# Nanobody substitutions at the surface of a DUF3820 protein

The target was a DUF3820 family protein from Gammaproteobacteria. Its site combined a largely nonpolar helical surface with a few polar side chains and a loop near the N-terminus.

Target sequence: MAAPADPQLLLTLARPMLYGKYRGRRIIDLPEPYLVWLARSGFAAGALGQTLALAYEIKLNGLTPMVIPIINRMSE

Starting nanobody (VHH): QLQLVESGGGLVQAGGSMRLSCAASRNISLYRMGWHRQAPGKQRELVAKIIVGIPIYADSVKGRFTISRDNTKNTVYLQMNSLKVEDTAVYYCAARSLGGPVDYWGQGTQVTVSS

Structure prediction before any mutation:
């Protein structure tokens, strides 16, 4: 797999969740069922909501195993 | 507002190649970009998308089509090789800022593949 063209977008997934049951956990580490629940309820507006929607789409497309090592490497 | 303008469509013989371009009116580095198509009498379908720089393709185009992005030109491309008559459709550029539906669509460009 070639390196992704969007390192800035990937880094946003390392930011902490700002509210709720998993506050403080990296957004990419949120459980998939929780992201599914947020998607059904409607993601928040603004940057946090966009990042949550991105994490949801990554998990929905089975990309989590590919992106986690990249995010960890960039967060060293 | 983000505006998307497709170009590069036209008539091509089966087995040929064609490259579509999608020019964006502003920086696209934070958008999830993609291509969809709609053949006559059919529903619009995903062709390719980029998620954090990772391309995802519909099964029908894997190995034949390549999506790419040039952020310095705010442009997304679709390289189409080994074209088949069933690839005939109007091709739409799409951008998403949230999960779910596309936020912005281009006007579309016609691709016609003749045998």
């Amino acid at each position: 797999m070639a390196a992704p063209a969007d390192p800035q977008l990937l880094l946003t997934l390392a930011r902490p969740m700002l509210y709720g049951k998993y506050r403080g956990r990296r957004i990419i580490d949120l459980p998939e069922p929780y992201l599914v629940w947020l998607a059904r309820s409607g993601f928040a507006a603004g940057a946090l909501g966009q990042t949550l929607a991105l994490a949801y789409e990554i998990k929905l497309n089975g990309l989590t195993p590919m992106v986690i090592p990249i995010i960890n490497r960039m967060s060293e | 507002q983000l505006q998307l303008v497709e170009s590069g469509g036209g008539l091509v013989q089966a087995g040929g190649s064609m490259r579509l371009s999608c020019a964006a009116s502003r920086n696209i580095s934070l958008y999830r970009m993609g291509w969809h198509r709609q053949a006559p009498g059919k529903q619009r379908e995903l062709v390719a998308k980029i998620i954090v720089g990772i391309p995802i393709y519909a099964d029908s185009v894997k190995g034949r089509f390549t999506i790419s992005r040039d952020n310095t030109k705010n442009t997304v491309y679709l390289q189409m090789n080994s074209l088949k008559v069933e690839d005939t459709a109007v091709y739409y550029c799409a951008a998403r800022s949230l999960g779910g539906p596309v936020d912005y669509w281009g006007q579309g460009t016609q691709v016609t593949v003749s045998s």

All structures and binding outcomes described here were computed, and none was measured. Numbering runs sequentially along each chain rather than following an antibody scheme. Each step made one substitution in the binder and was judged against the best design so far.

## 1. I51Y

I51, in CDR2, lay against target E57, N61 and L63. With tyrosine there, the design scored below the start. It had no reliable pose, so crowding by the ring was only a plausible explanation.

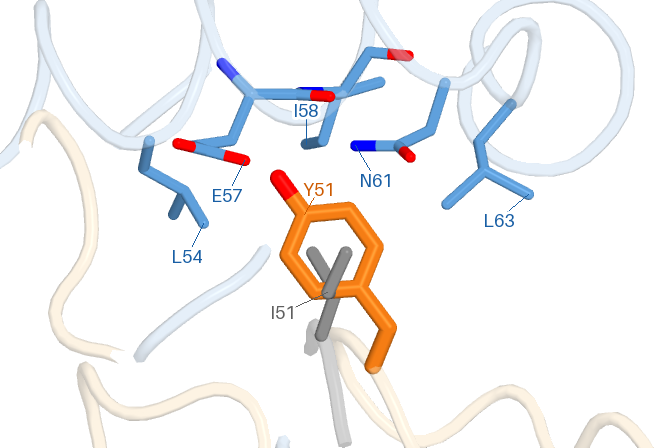
I51Y with target L54, E57, I58, N61 and L63; the old side chain is gray, the new one orange and the target residues blue. Only one of the repeated predictions is pictured each time, with dashes for its possible hydrogen bonds; the description keeps to bonds found in a majority of the models.

## 2. S97H

S97, in CDR3, had no consistent contact with the target. Histidine left predicted binding about the same and was not kept. It grazed target Q50, while binder L98 gained contact with target L54 and binder V52 lost target I58, changes that may have offset each other.

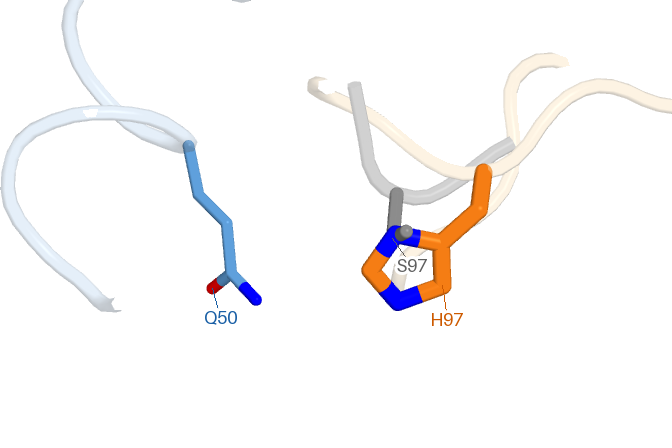
S97H beside target Q50.

## 3. I54T

The CDR2 residue I54 rested on target L63. Replacing it with threonine was expected to hurt, and no dependable pose emerged. Threonine keeps the branching but is shorter and more polar, probably a poorer partner for leucine.

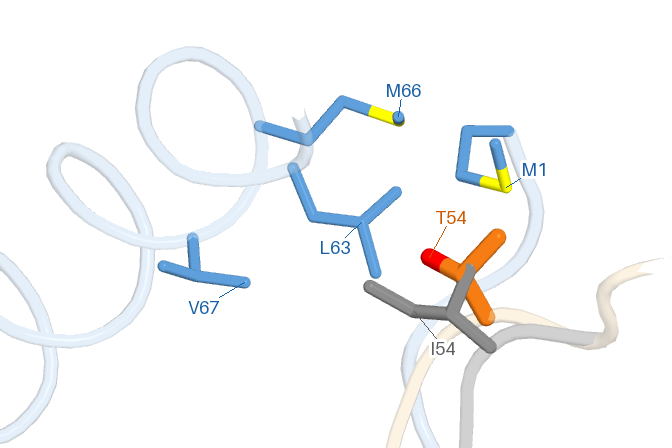
I54T laid onto the earlier design's pose, with target M1, L63, M66 and V67.

## 4. I51M

Methionine took the place of I51 and its contacts with target E57, N61 and L63. The modelled interaction got weaker, leaving the start as the best design so far. The variant could not be placed confidently. Since methionine is also nonpolar, isoleucine's compact, branched shape may have mattered.

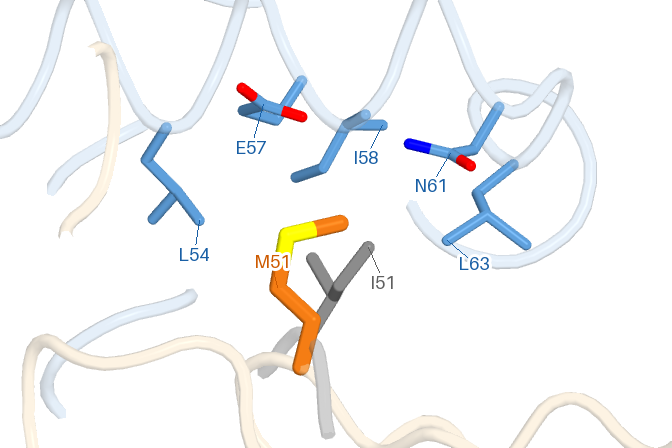
I51M among target L54, E57, I58, N61 and L63.

## 5. V52A

V52, in CDR2, touched a hydrophobic cluster of target L10, L54 and I58. The alanine variant was predicted to bind more tightly and became the best design so far.

A52 sat against target L9 and L10 and made a backbone-to-backbone hydrogen bond with target D6. Binder L98 picked up target L54, although binder I51 lost its packing against target N61 and L63. The smaller side chain probably let the two backbones approach closely enough to pair.

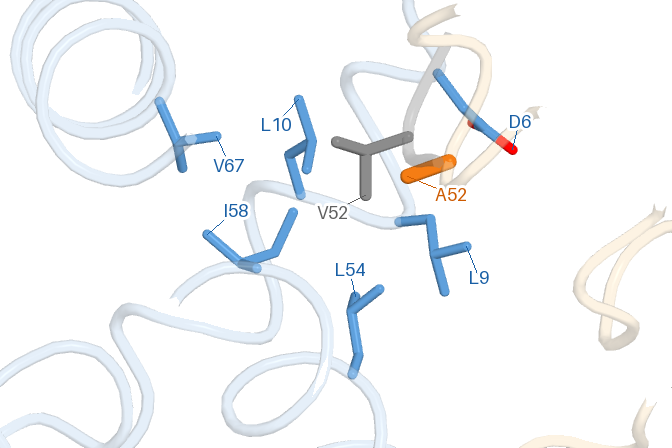
V52A with target D6, L9, L10, L54 and I58.

## 6. G99R

G99, in CDR3, made only glancing contact with target F43, G49 and A53. Arginine scored far below the V52A design. No trustworthy pose showed why, but a long, charged side chain may not have fitted where the loop skimmed the target.

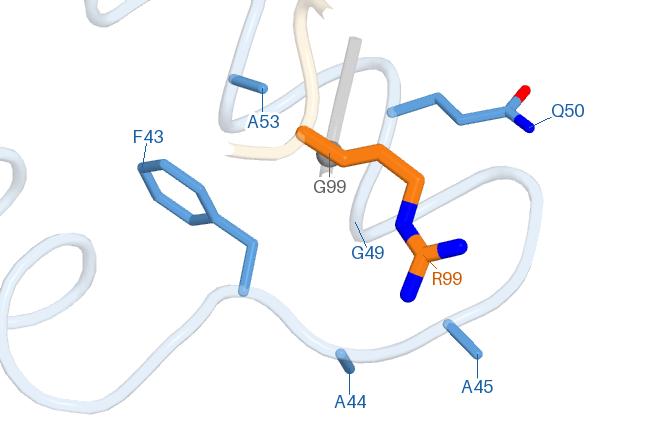
G99R near target F43, G49, Q50 and A53.

## 7. G53W

G53, in CDR2, brushed the target loop at P4, A5 and D6. Tryptophan was expected to hurt badly. The complex had no settled geometry; an indole next to binder A52 may have obstructed the close approach of the backbones.

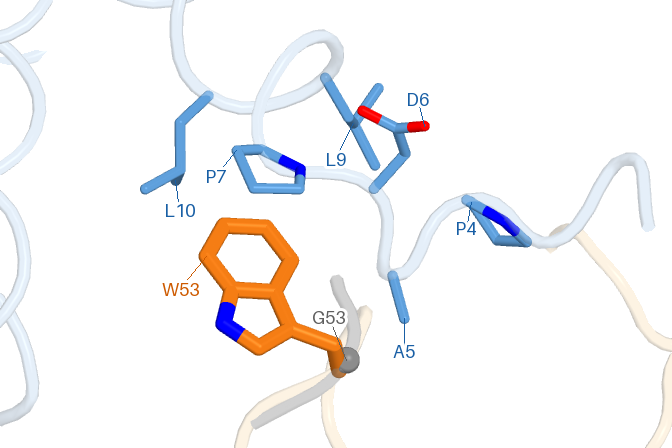
G53W with target P4, A5, D6, P7, L9 and L10.

## 8. G53R

The same glycine, alongside target P4, A5 and D6, was changed to arginine. This variant was predicted to bind much more weakly, and its placement was uncertain. That two such different side chains fared alike suggested a need for space, or for a backbone conformation that glycine adopts easily.

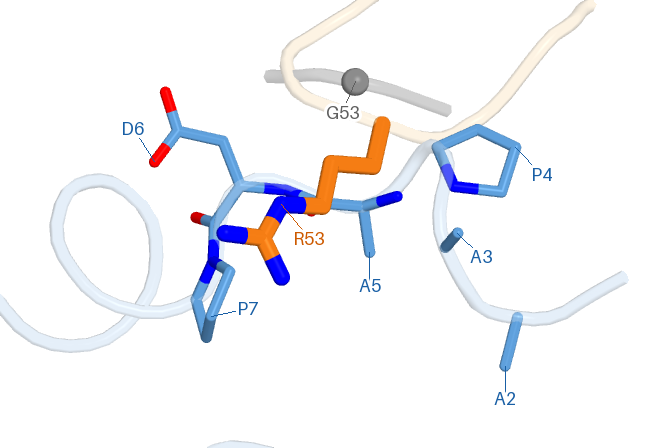
G53R superimposed on the earlier design's pose, with target residues A2 through P7.

## 9. I54W

In the V52A design, binder I54 contacted target L10, L63 and M66. Tryptophan weakened the modelled interaction and was set aside. No reliable contacts could be assigned, but this aliphatic patch probably accommodated isoleucine more readily than a broad, rigid ring.

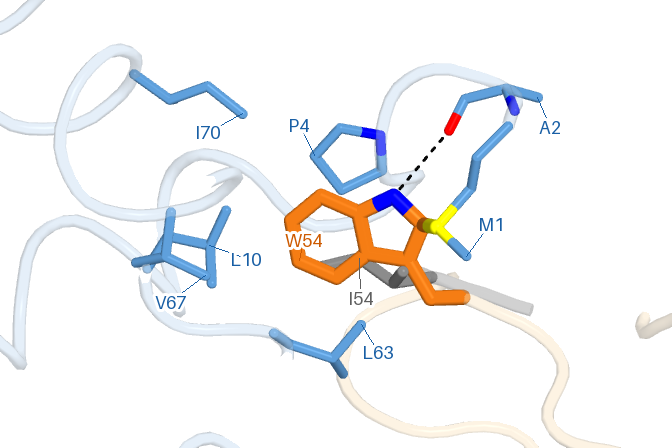
I54W with target P4, L10, L63, V67 and I70.

## 10. R32I

R32, in CDR1, formed a salt bridge with target E57. With isoleucine the modelled interaction got stronger, and R32I/V52A became the best design so far.

I32 lay against target E57, which now paired with binder R96, as it had in the start. Binder I51 regained target N61, and binder L98 reached target A53. Isoleucine may have covered the glutamate's methylene groups while leaving its charge to another arginine, making the original bridge dispensable.

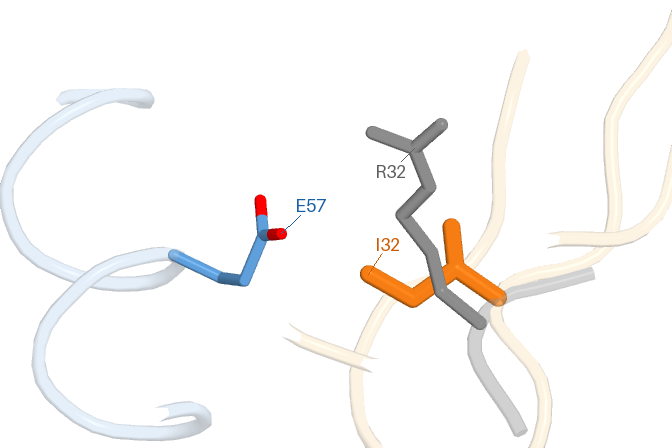
R32I beside target E57.

## 11. I51Y

Tyrosine was tried again in R32I/V52A, where binder I51 met target E57, N61 and L63. It scored far below that design and gave no convincing pose. As in steps 1 and 4, a longer side chain seemed unable to reproduce isoleucine's fit.

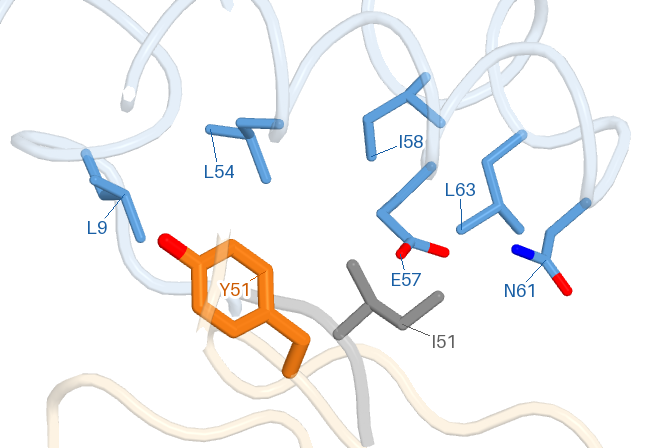
I51Y laid onto the earlier design's pose, with target L9, L54, E57, I58, N61 and L63.

## 12. I54R

Binder I54 now lay against target A5, L63 and M66. Arginine there was predicted to weaken binding greatly. The pose was unresolved, but pressing a charge onto a nonpolar patch would probably cost hydration with little in return.

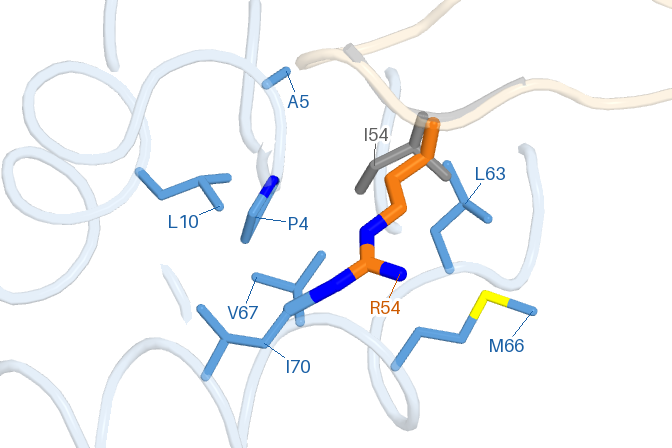
I54R with target A5, L10, L63, M66 and V67.

## 13. I54T

Threonine was also revisited at I54, the partner of target A5, L63 and M66. The modelled interaction became much weaker. T54 still reached target L63 and M66 but no longer A5, and the backbone of binder G99 lost a hydrogen bond to target E57. Reduced nonpolar coverage was a likely cause, consistent with step 3.

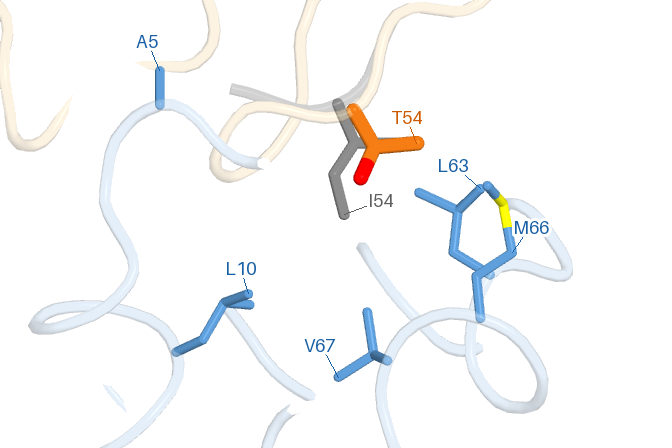
I54T with target A5, L10, L63, M66 and V67.

## 14. K49W

K49, in CDR2, was hydrogen-bonded to target N61. The tryptophan variant scored below R32I/V52A. Its ring leaned on target N61 without that bond, suggesting that packing alone was a poor substitute for a polar contact with the amide.

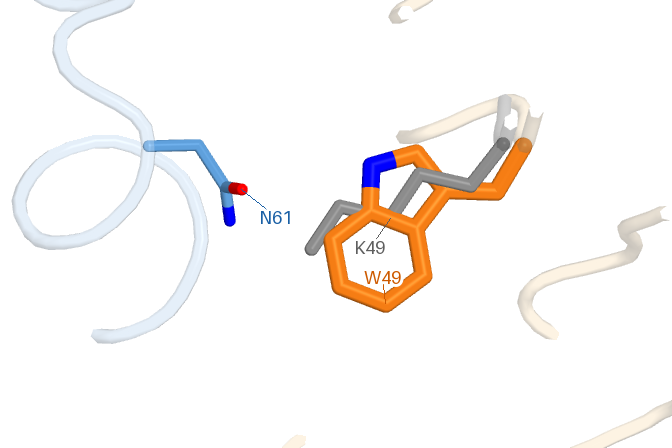
K49W beside target N61.

## 15. S97L

Binder S97 was at this point just within reach of target E57. Leucine was expected to help, and R32I/V52A/S97L became the best design so far.

L97 itself had no persistent target contact. Binder framework residue R69 recovered the salt bridge to target D6 seen in the start, while target E57 lost both its bridge to binder R96 and its hydrogen bond to the backbone of binder G99. These contacts did not clearly explain the gain, though an indirect effect on CDR3 conformation was possible.

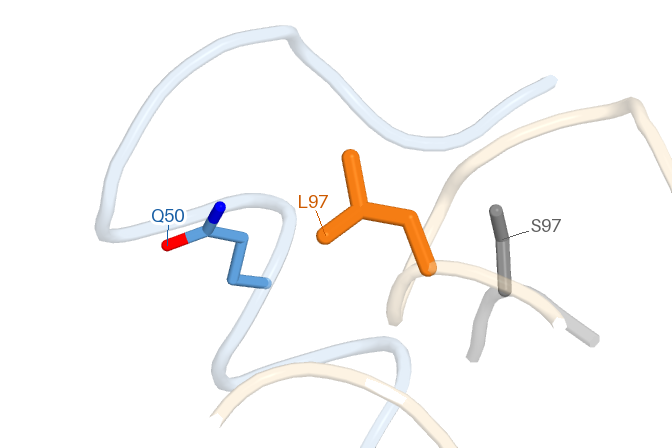
S97L with target Q50.

## 16. A52S

Binder A52 touched target L10 and shared a backbone hydrogen bond with target D6. Serine scored far below the best design so far. Both interactions survived, so the contacts did not account for the drop. One possibility was the cost of burying a hydroxyl among the target's leucines.

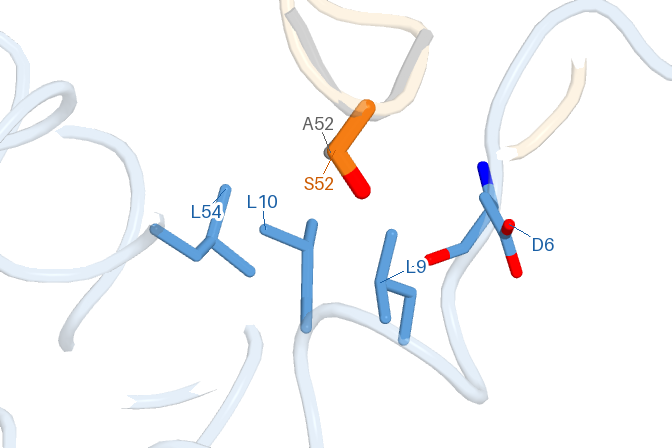
A52S with target D6, L9, L10 and L54.

## 17. A52Y

Tyrosine next replaced that alanine, which sat against target D6 and L10. The variant was predicted to bind far more weakly and had no well-defined pose. Given that even valine had ranked below alanine, there was probably too little room for a ring.

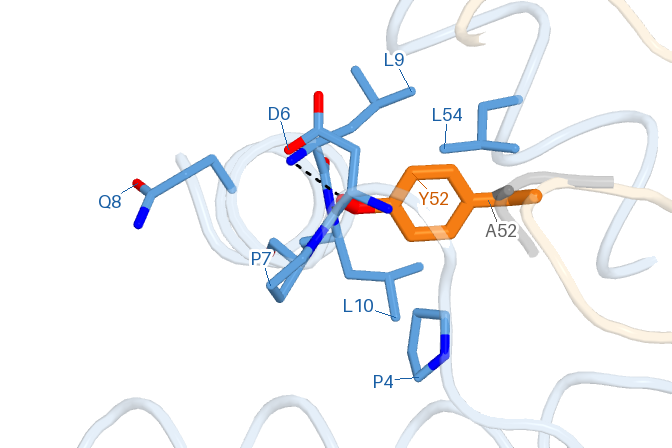
A52Y among target P4, D6, L9, L10 and L54.

## 18. G53H

Binder G53 lightly touched the target loop from A3 to D6. Histidine weakened the modelled interaction and was not carried forward. H53 settled against target D6 and L10, but D6 lost its backbone hydrogen bond to binder A52 and its salt bridge to binder R69. The added side chain apparently displaced more useful interactions than it supplied.

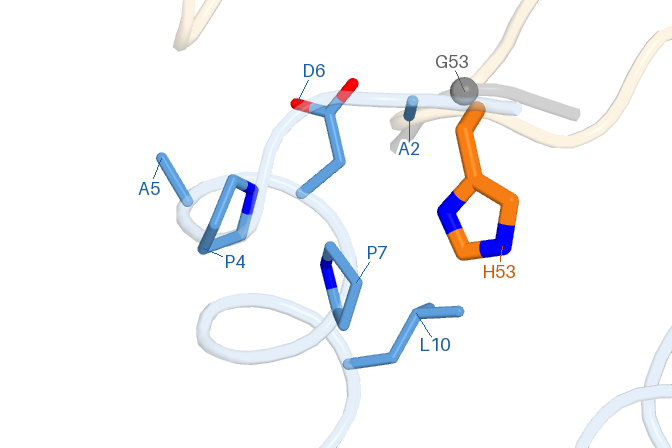
G53H with target P4, A5, D6, P7 and L10.

## The resulting design

The overall best was R32I/V52A/S97L, from step 15. It scored far above the start, with moderate confidence in its predicted interface.

Final sequence: QLQLVESGGGLVQAGGSMRLSCAASRNISLYIMGWHRQAPGKQRELVAKIIAGIPIYADSVKGRFTISRDNTKNTVYLQMNSLKVEDTAVYYCAARLLGGPVDYWGQGTQVTVSS

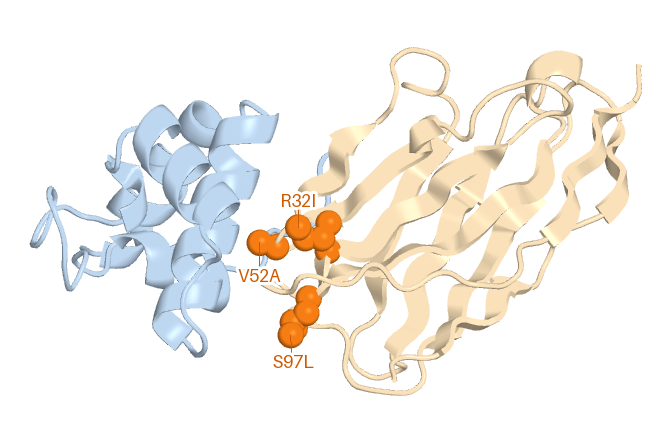
The whole final complex, with the target pale blue, the binder pale orange and the side chains that differ from the start as orange spheres.

## What this target wants from a binder

The predictions favored an interface carried mainly by CDR2. A small, nonpolar alanine at binder position 52 and glycine at 53 suited the close approach to target D6 and L10. Isoleucine was preferred at binder position 51, against target E57 and N61, and at 54, against target L10, L63 and M66. Binder K49 supplied a hydrogen bond to target N61.

Outside CDR2, the models preferred isoleucine to arginine at binder position 32, beside target E57, and leucine at 97 for reasons that remained unclear. Binder L30, I56, R69 and L98 also contacted the target but were never varied.

The predictions argued against longer or bulkier side chains at binder positions 51 to 54, polar ones at 52 and 54, tryptophan at 49 and arginine at 99. Overall, they favored compact aliphatic side chains on the helical surface and glycine where the binder's loops passed close to the target.